An arginine on a strand of the target, just ahead of a proline-containing loop, is surrounded by residues from both chains of an antibody Fv. The target is the restriction system protein Mrr-like N-terminal domain-containing protein from candidate division MSBL1, possibly a single domain of it. All structures and outcomes here are computational predictions, judged by interface scores rather than measured in experiments.

Target: MHVASPNEYKEFRNTIKEVLSSAEEPMTWTEIKKKAKLKQKVPNNVWVRKMEKDIGLVRERSPKGTIWRLE

Starting Fv: VH: QVQLPESGPRLVKPSETLSLTCSVSGESISTSSITWTWIRQHPGKGLEWIGNINYTGRTHYSPSLKTRLTISIDTSKNQFYLRLNSATAADTAVYYCAREMIKDSDYEESYSLTDVWGQGTTVTVSS VL: DIVMTQSPLSLPVTPGEPASISCRSSQSVLAGNGYTTLDWYLQKPGQSPQLLIYLASNRYSGVPDRFSGSGSGTYFTLKISRVEAEDVGVYYCMQRYGSVTTFGQGTKVEIK

Predicted structure:
Amino acid sequence: MHVASPNEYKEFRNTIKEVLSSAEEPMTWTEIKKKAKLKQKVPNNVWVRKMEKDIGLVRERSPKGTIWRLE
Amino acid sequence: QVQLPESGPRLVKPSETLSLTCSVSGESISTSSITWTWIRQHPGKGLEWIGNINYTGRTHYSPSLKTRLTISIDTSKNQFYLRLNSATAADTAVYYCAREMIKDSDYEESYSLTDVWGQGTTVTVSS
Amino acid sequence: DIVMTQSPLSLPVTPGEPASISCRSSQSVLAGNGYTTLDWYLQKPGQSPQLLIYLASNRYSGVPDRFSGSGSGTYFTLKISRVEAEDVGVYYCMQRYGSVTTFGQGTKVEIK
């Protein structure tokens, strides 16, 4: 398990923010991963909770799966 | 442990507004992975999903109830609410609040579950 | 709305025998990520509903292994391999494919 640094979180967060801000529709993790060319299989749960506070990330169910959006 | 007691008037007159409160205890209503839900059960019939709300105030409503329905949240009181306008006898039911929670893991994509229900409160709409 | 249709609506059972309940959806509940967004609930007499099976085939925590779920697309089955007296109640399938949820009509399981 790789131990994340504060810079790794900020880089990840900024990537997620950029992808979601430019998207026409809310995106699943799989769609985000593909567009941003991220290699991790699942998002870091600690970082997801932090992004909810830092960038207003909200997740909800949809026909595509769990979608991510900025509020 | 999480509890979701429902409360409100047990008798509502036709044409009046049916109003219920779900008081969340054992966790914060502001938990971002949770969607707070209302479900009802008519006498001699099955369950009917009413709608939900998250801590930001975003709602989804059953299309059949949408024109009469308001779900709201007060994070400072750790409560969420159901208002159903223009009540009729068809709104007589046991009303449940419930928790739909996103489950995260280290090895598979997230999904949500409705895993906690309140005890239910009976509301009768009658003259 | 996605209409969920259960069969049978009434299921008298003999303890120790298997039981099977079906649920059909008016359209597929397979999400784009491959999850089948179909859950099963049991409401025992005088109680609130409780989750039994999620995502068509996964047993929720504490649910006995005599309960199993299967199916995909538009047809789903809940099976009880050996019915016990405590299994009486009303069983519901529920879909959560999009932002709106619907339940089947319920199947009342009772001892005959």

H: and L: mark the antibody's heavy and light chains, numbered sequentially along each; unprefixed residues belong to the target. The arginine is Arg61, which forms a salt bridge with H:Glu100 and hydrogen bonds with L:Gly98 and L:Thr101. The starting design is the initial lead.

The first variant combines H:D106L in CDR-H3 with L:G98R and L:S99N in CDR-L3, and is strongly disfavored by the calculation. No reliable pose emerges. H:Asp106 and L:Ser99 only graze the target, but the L:Gly98 backbone bonds to Arg61, where another arginine may bring crowding and repulsion.

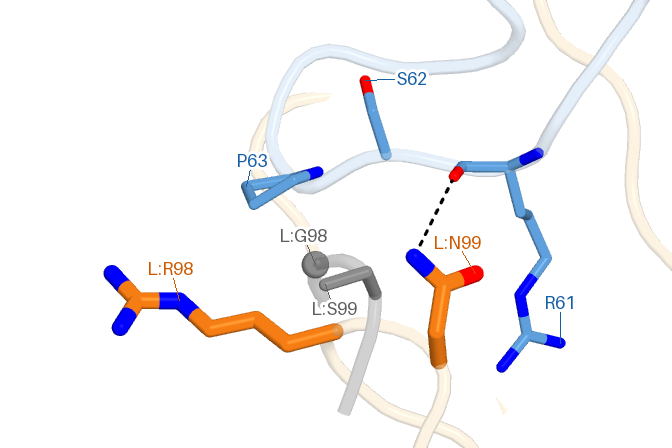
L:G98R and L:S99N near Arg61, Ser62 and Pro63, with old side chains gray, new ones orange and target residues blue. Each close-up shows one of several predicted models, with close polar atoms joined by dashes; the description keeps to bonds found in a majority of the models.

With H:H60W in CDR-H2 and L:Y97V, the design is far inferior by the score and cannot be placed confidently. H:His60 hardly reaches Glu60, whereas L:Tyr97 rests on Pro63. Aromatic rings pair well with proline, so losing this one is a plausible cause.

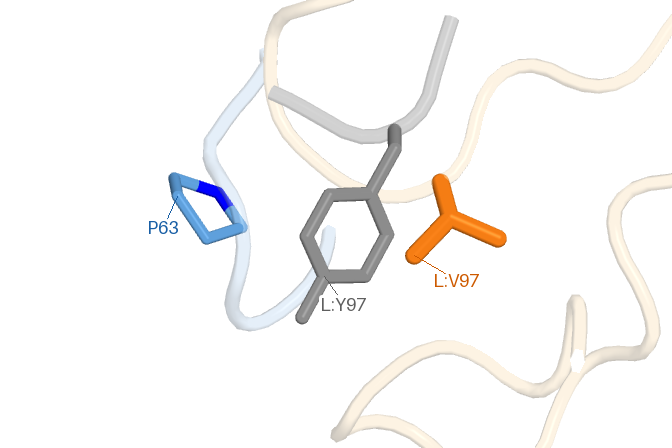
L:Y97V beside Pro63.

H:E109Y and H:S110N in CDR-H3, with L:A31N in CDR-L1, leave the score about level. H:Tyr109 bonds to Thr30, H:Asn110 adds a bond to Arg59 while keeping the backbone bond to Thr66, and L:Asn31 meets Gly65. Loss of the H:Asp104 salt bridge to Arg59 may offset these gains.

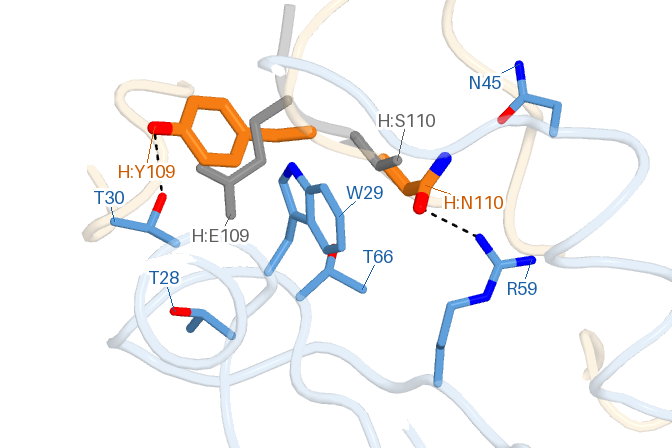
H:S110N and H:E109Y with Thr28, Thr30, Arg59 and Thr66.

The calculation heavily disfavors H:E100Y, H:D104E and H:E109D, all in CDR-H3. The docking becomes uncertain. Tyrosine removes the charge paired with Arg61, and glutamate lengthens the side chain paired with Arg59; either could be responsible.

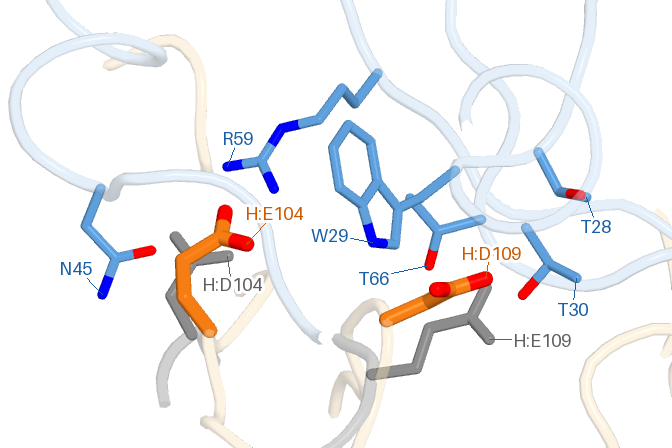
H:D104E and H:E109D, laid onto the earlier pose, near Thr30, Asn45 and Arg59.

A CDR-L3 variant carrying L:Y97H, L:S99L and L:T101F is much inferior by the score, with no dependable pose. The ring on Pro63 shrinks, and phenylalanine cannot make the threonine's hydrogen bond to Arg61. Greasy side chains probably suit this charged spot poorly.

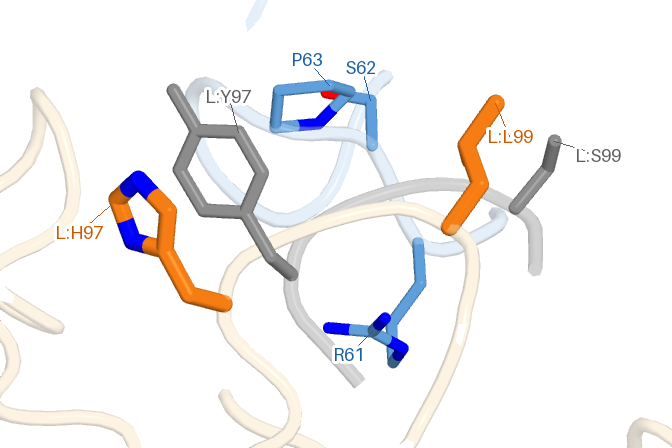
L:Y97H and L:S99L near Arg61, Ser62 and Pro63.

L:A31V with L:V100Y is neither favored nor disfavored. Both positions start with only marginal contact. L:Val31 now lies against Pro63 and Gly65, and the L:Tyr100 backbone bonds to Arg61, so these positions appear to accept bulk without profiting from it.

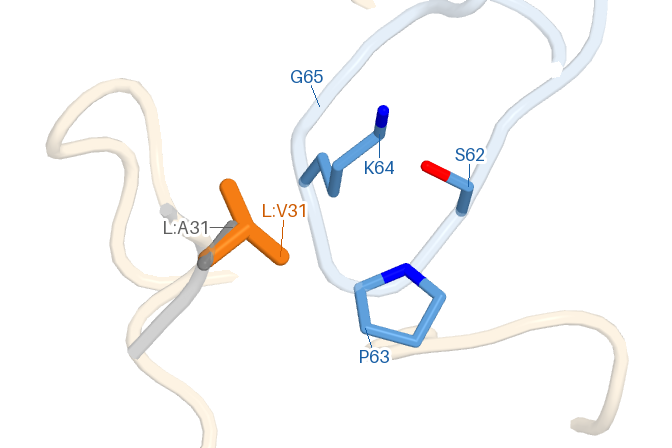
L:A31V beside the Ser62 to Gly65 stretch.

H:E109D alone is essentially neutral by the score. The glutamate skims the surface around Thr30, while the shorter aspartate bonds to that residue's side chain and backbone. Its tolerance here points to the other mutations in the earlier CDR-H3 variant as the likelier trouble.

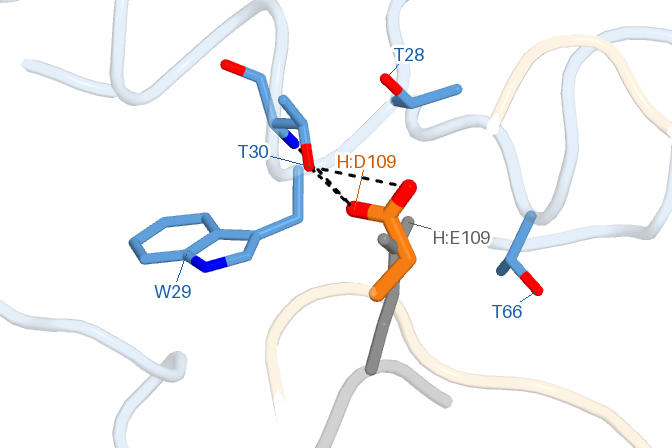
H:E109D with Thr28, Trp29, Thr30 and Thr66.

H:H60K, H:E100Y and L:Y97S together are sharply disfavored, and the model finds no convincing arrangement. Both the acid on Arg61 and the ring on Pro63 are removed, which fits the earlier losses without separating their causes.

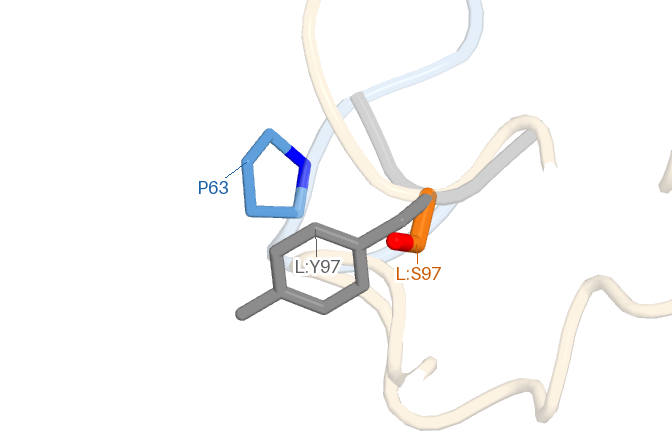
L:Y97S, laid onto the earlier pose, beside Pro63.

The single mutation H:S32G, in CDR-H1, is superior by the score and becomes the current lead. The serine touches and bonds to Glu52; glycine instead makes a backbone-to-backbone bond with Arg59. H:Ser33 picks up Glu52, and H:Tyr55 settles on Val58. Removing the side chain seems to let the loop sit closer.

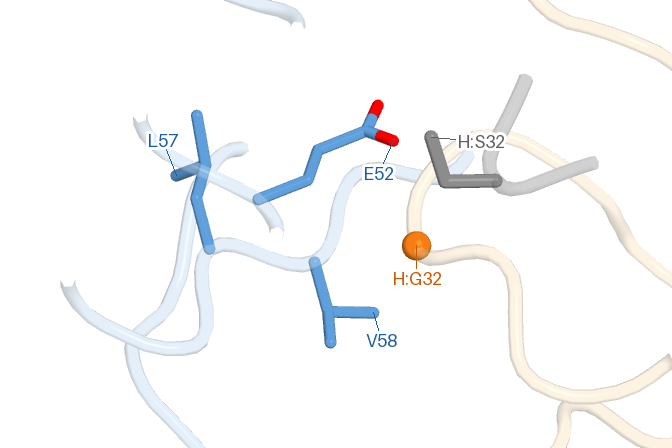
H:S32G near Glu52, Leu57 and Val58.

Adding H:M101V in CDR-H3 and L:T101S makes little difference to the calculation, and neither is retained. The methionine's faint contact with Arg49 disappears. Serine keeps the hydrogen bond to Arg61, suggesting that the threonine's methyl group is dispensable.

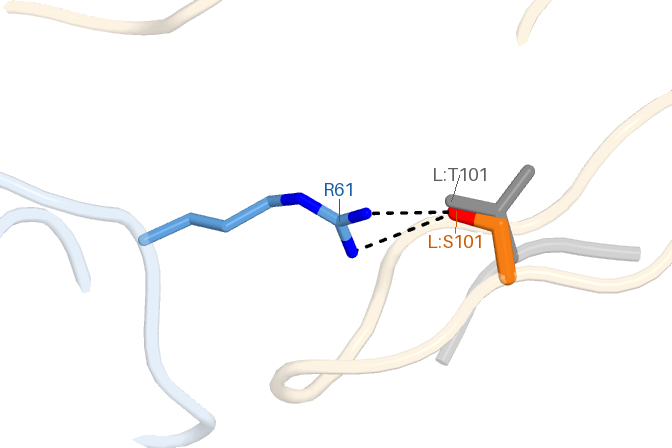
L:T101S beside Arg61.

H:S33W in CDR-H1 with H:S112R in CDR-H3 is inferior by a wide margin and yields no trustworthy pose. H:Ser33 bonds to Arg49, Glu52 and Arg59, a polar niche that tryptophan probably overfills. The new arginine would also put positive charge near Arg61.

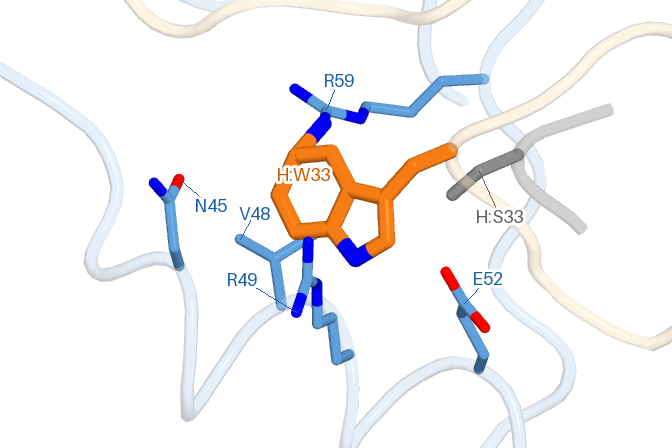
H:S33W among Asn45, Arg49, Glu52 and Arg59.

The calculation disfavors H:G32I, H:R58D and L:S99W. H:Ile32 leans on Glu52 but loses the backbone bond to Arg59. In CDR-H2, H:Asp58 trades a salt bridge with Glu71 for one with Arg69, and L:Trp99 covers Ser62 and Pro63 while bonding to the Arg61 backbone. Undoing the helpful glycine may outweigh these additions.

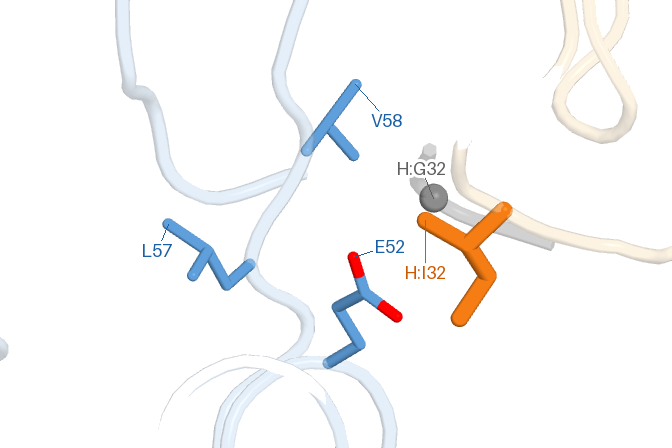
H:G32I near Glu52, Leu57 and Val58.

H:N54E, H:D106Y and L:G32L give a far inferior score. In CDR-H2, H:Glu54 pairs with Arg69 but sits near the like-charged Glu60. H:Tyr106 only brushes Val42, and L:Leu32 keeps its backbone bond to Pro63 while touching Lys64. Charge repulsion and lost packing on Val58 and Gly65 may both contribute.

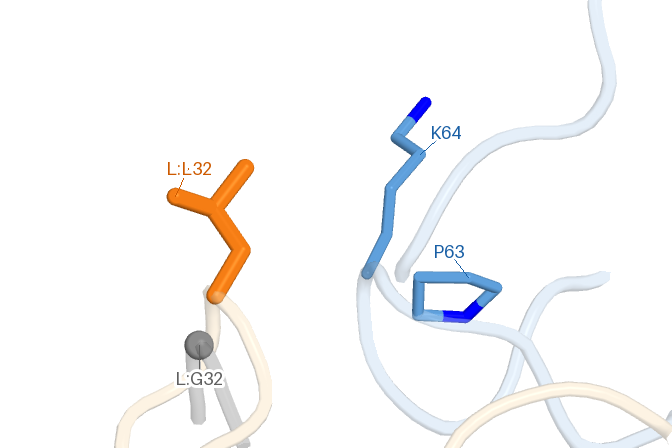
L:G32L beside Pro63 and Lys64.

The variant with H:R58P, H:E109D and L:T101D is favored by the calculation and takes over as the current lead. L:Asp101 turns a hydrogen bond to Arg61 into a salt bridge. Proline removes a positive charge beside Arg69, at the cost of the Glu71 bridge, and H:Asp109 bonds to the Thr66 backbone. Better charge matching is a reasonable explanation, although no mutation is isolated and the H:Gly32 bond to Arg59 is lost.

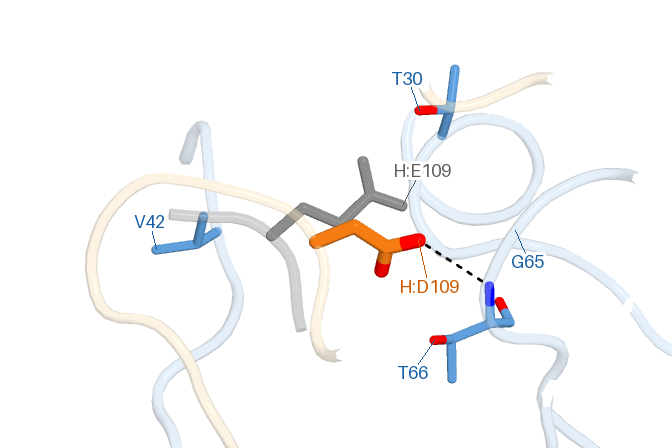
H:E109D with Thr30, Val42, Gly65 and Thr66.

On its own, L:N33D in CDR-L1 is inferior by the score. Aspartate keeps the asparagine's backbone bond to Lys64 and its contact with Gly65, so the local picture offers no explanation. Farther away, CDR-H1 gains bonds to Arg59, while CDR-H3 loses links to Arg49 and Thr66.

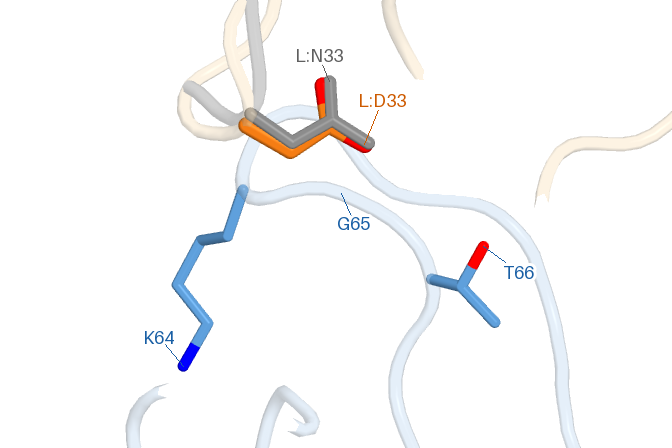
L:N33D beside Lys64, Gly65 and Thr66.

H:D104K with L:G32Y is strongly disfavored, leaving the pose unresolved. H:Asp104 bridges Arg49 and Arg59, both of which should repel lysine. Tyrosine also adds bulk where the glycine backbone meets Pro63.

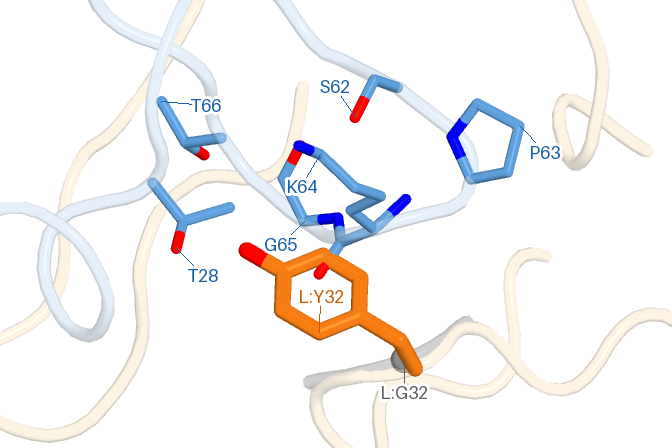
L:G32Y, laid onto the earlier pose, near Pro63, Lys64 and Gly65.

Pairing H:E108L in CDR-H3 with L:N33D proves superior by the score, and both enter the current lead. The pose shifts. H:Glu108 scarcely meets Val42, whereas the H:Leu108 backbone bonds to Thr30; L:Asp33 keeps the same contacts. CDR-H1 gains bonds to Arg49, Glu52 and Arg59 as H:Thr56 leaves Arg69 and Glu71. Since L:N33D alone is disfavored, the leucine probably drives the gain, by itself or through the pairing.

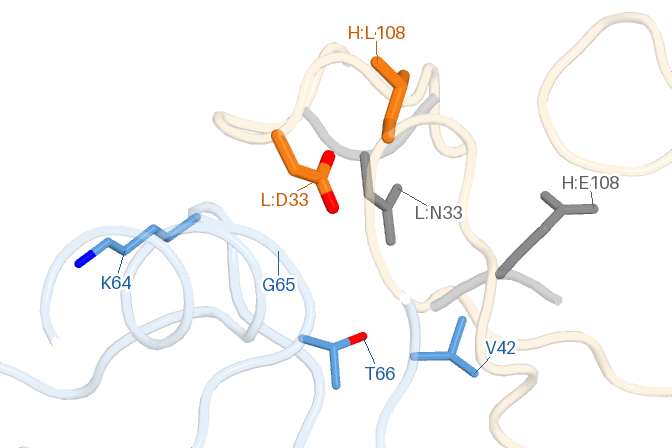
L:N33D and H:E108L with Val42, Lys64, Gly65 and Thr66.

H:S30T in CDR-H1 with H:S110A is far inferior by the score. H:Thr30 loses the serine's backbone bond to Arg49, and H:Ala110 still bonds to Thr66 but no longer nestles against it. Neighboring CDR-H1 bonds rearrange, so these small changes may unsettle the shifted pose.

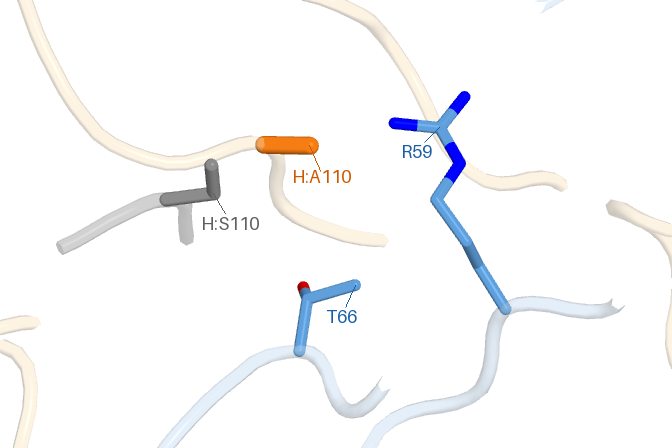
H:S110A near Arg59 and Thr66.

The best design carries H:S32G, H:R58P, H:E108L, H:E109D, L:N33D and L:T101D. It is far superior to the start by the score, and its interface is predicted with confidence.

Final Fv: VH: QVQLPESGPRLVKPSETLSLTCSVSGESISTGSITWTWIRQHPGKGLEWIGNINYTGPTHYSPSLKTRLTISIDTSKNQFYLRLNSATAADTAVYYCAREMIKDSDYLDSYSLTDVWGQGTTVTVSS VL: DIVMTQSPLSLPVTPGEPASISCRSSQSVLAGDGYTTLDWYLQKPGQSPQLLIYLASNRYSGVPDRFSGSGSGTYFTLKISRVEAEDVGVYYCMQRYGSVDTFGQGTKVEIK

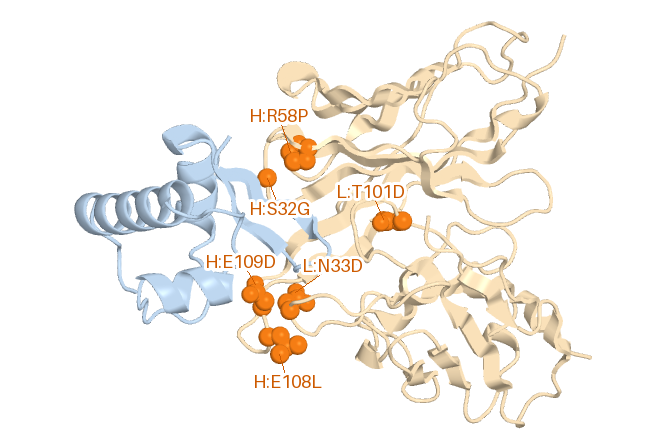
The final complex, with the target pale blue, the binder pale orange and side chains that differ from the start as orange spheres.

The predictions favor acids facing the target's strand arginines: H:Glu100 and L:Asp101 at Arg61, and H:Asp104 at Arg59, with H:Ile102 packed alongside. They favor an aromatic L:Tyr97 on Pro63 and glycines at L:32 and L:98, whose backbones bond to the target. Small residues suit CDR-H1, where H:Ser30, H:Gly32 and H:Ser33 meet Arg49, Glu52 and Arg59. H:Pro58 lies on Val58 and Glu60, while H:Leu108, H:Asp109 and H:Ser110 hold Thr28, Thr30 and Thr66 through hydrogen bonds. The calculations argue against positive charge near the arginines, bulk at the glycines or H:Ser33, and removal of the tyrosine ring, though most of this evidence comes from combined mutations. Extra contacts at the margins do not by themselves bring a predicted gain.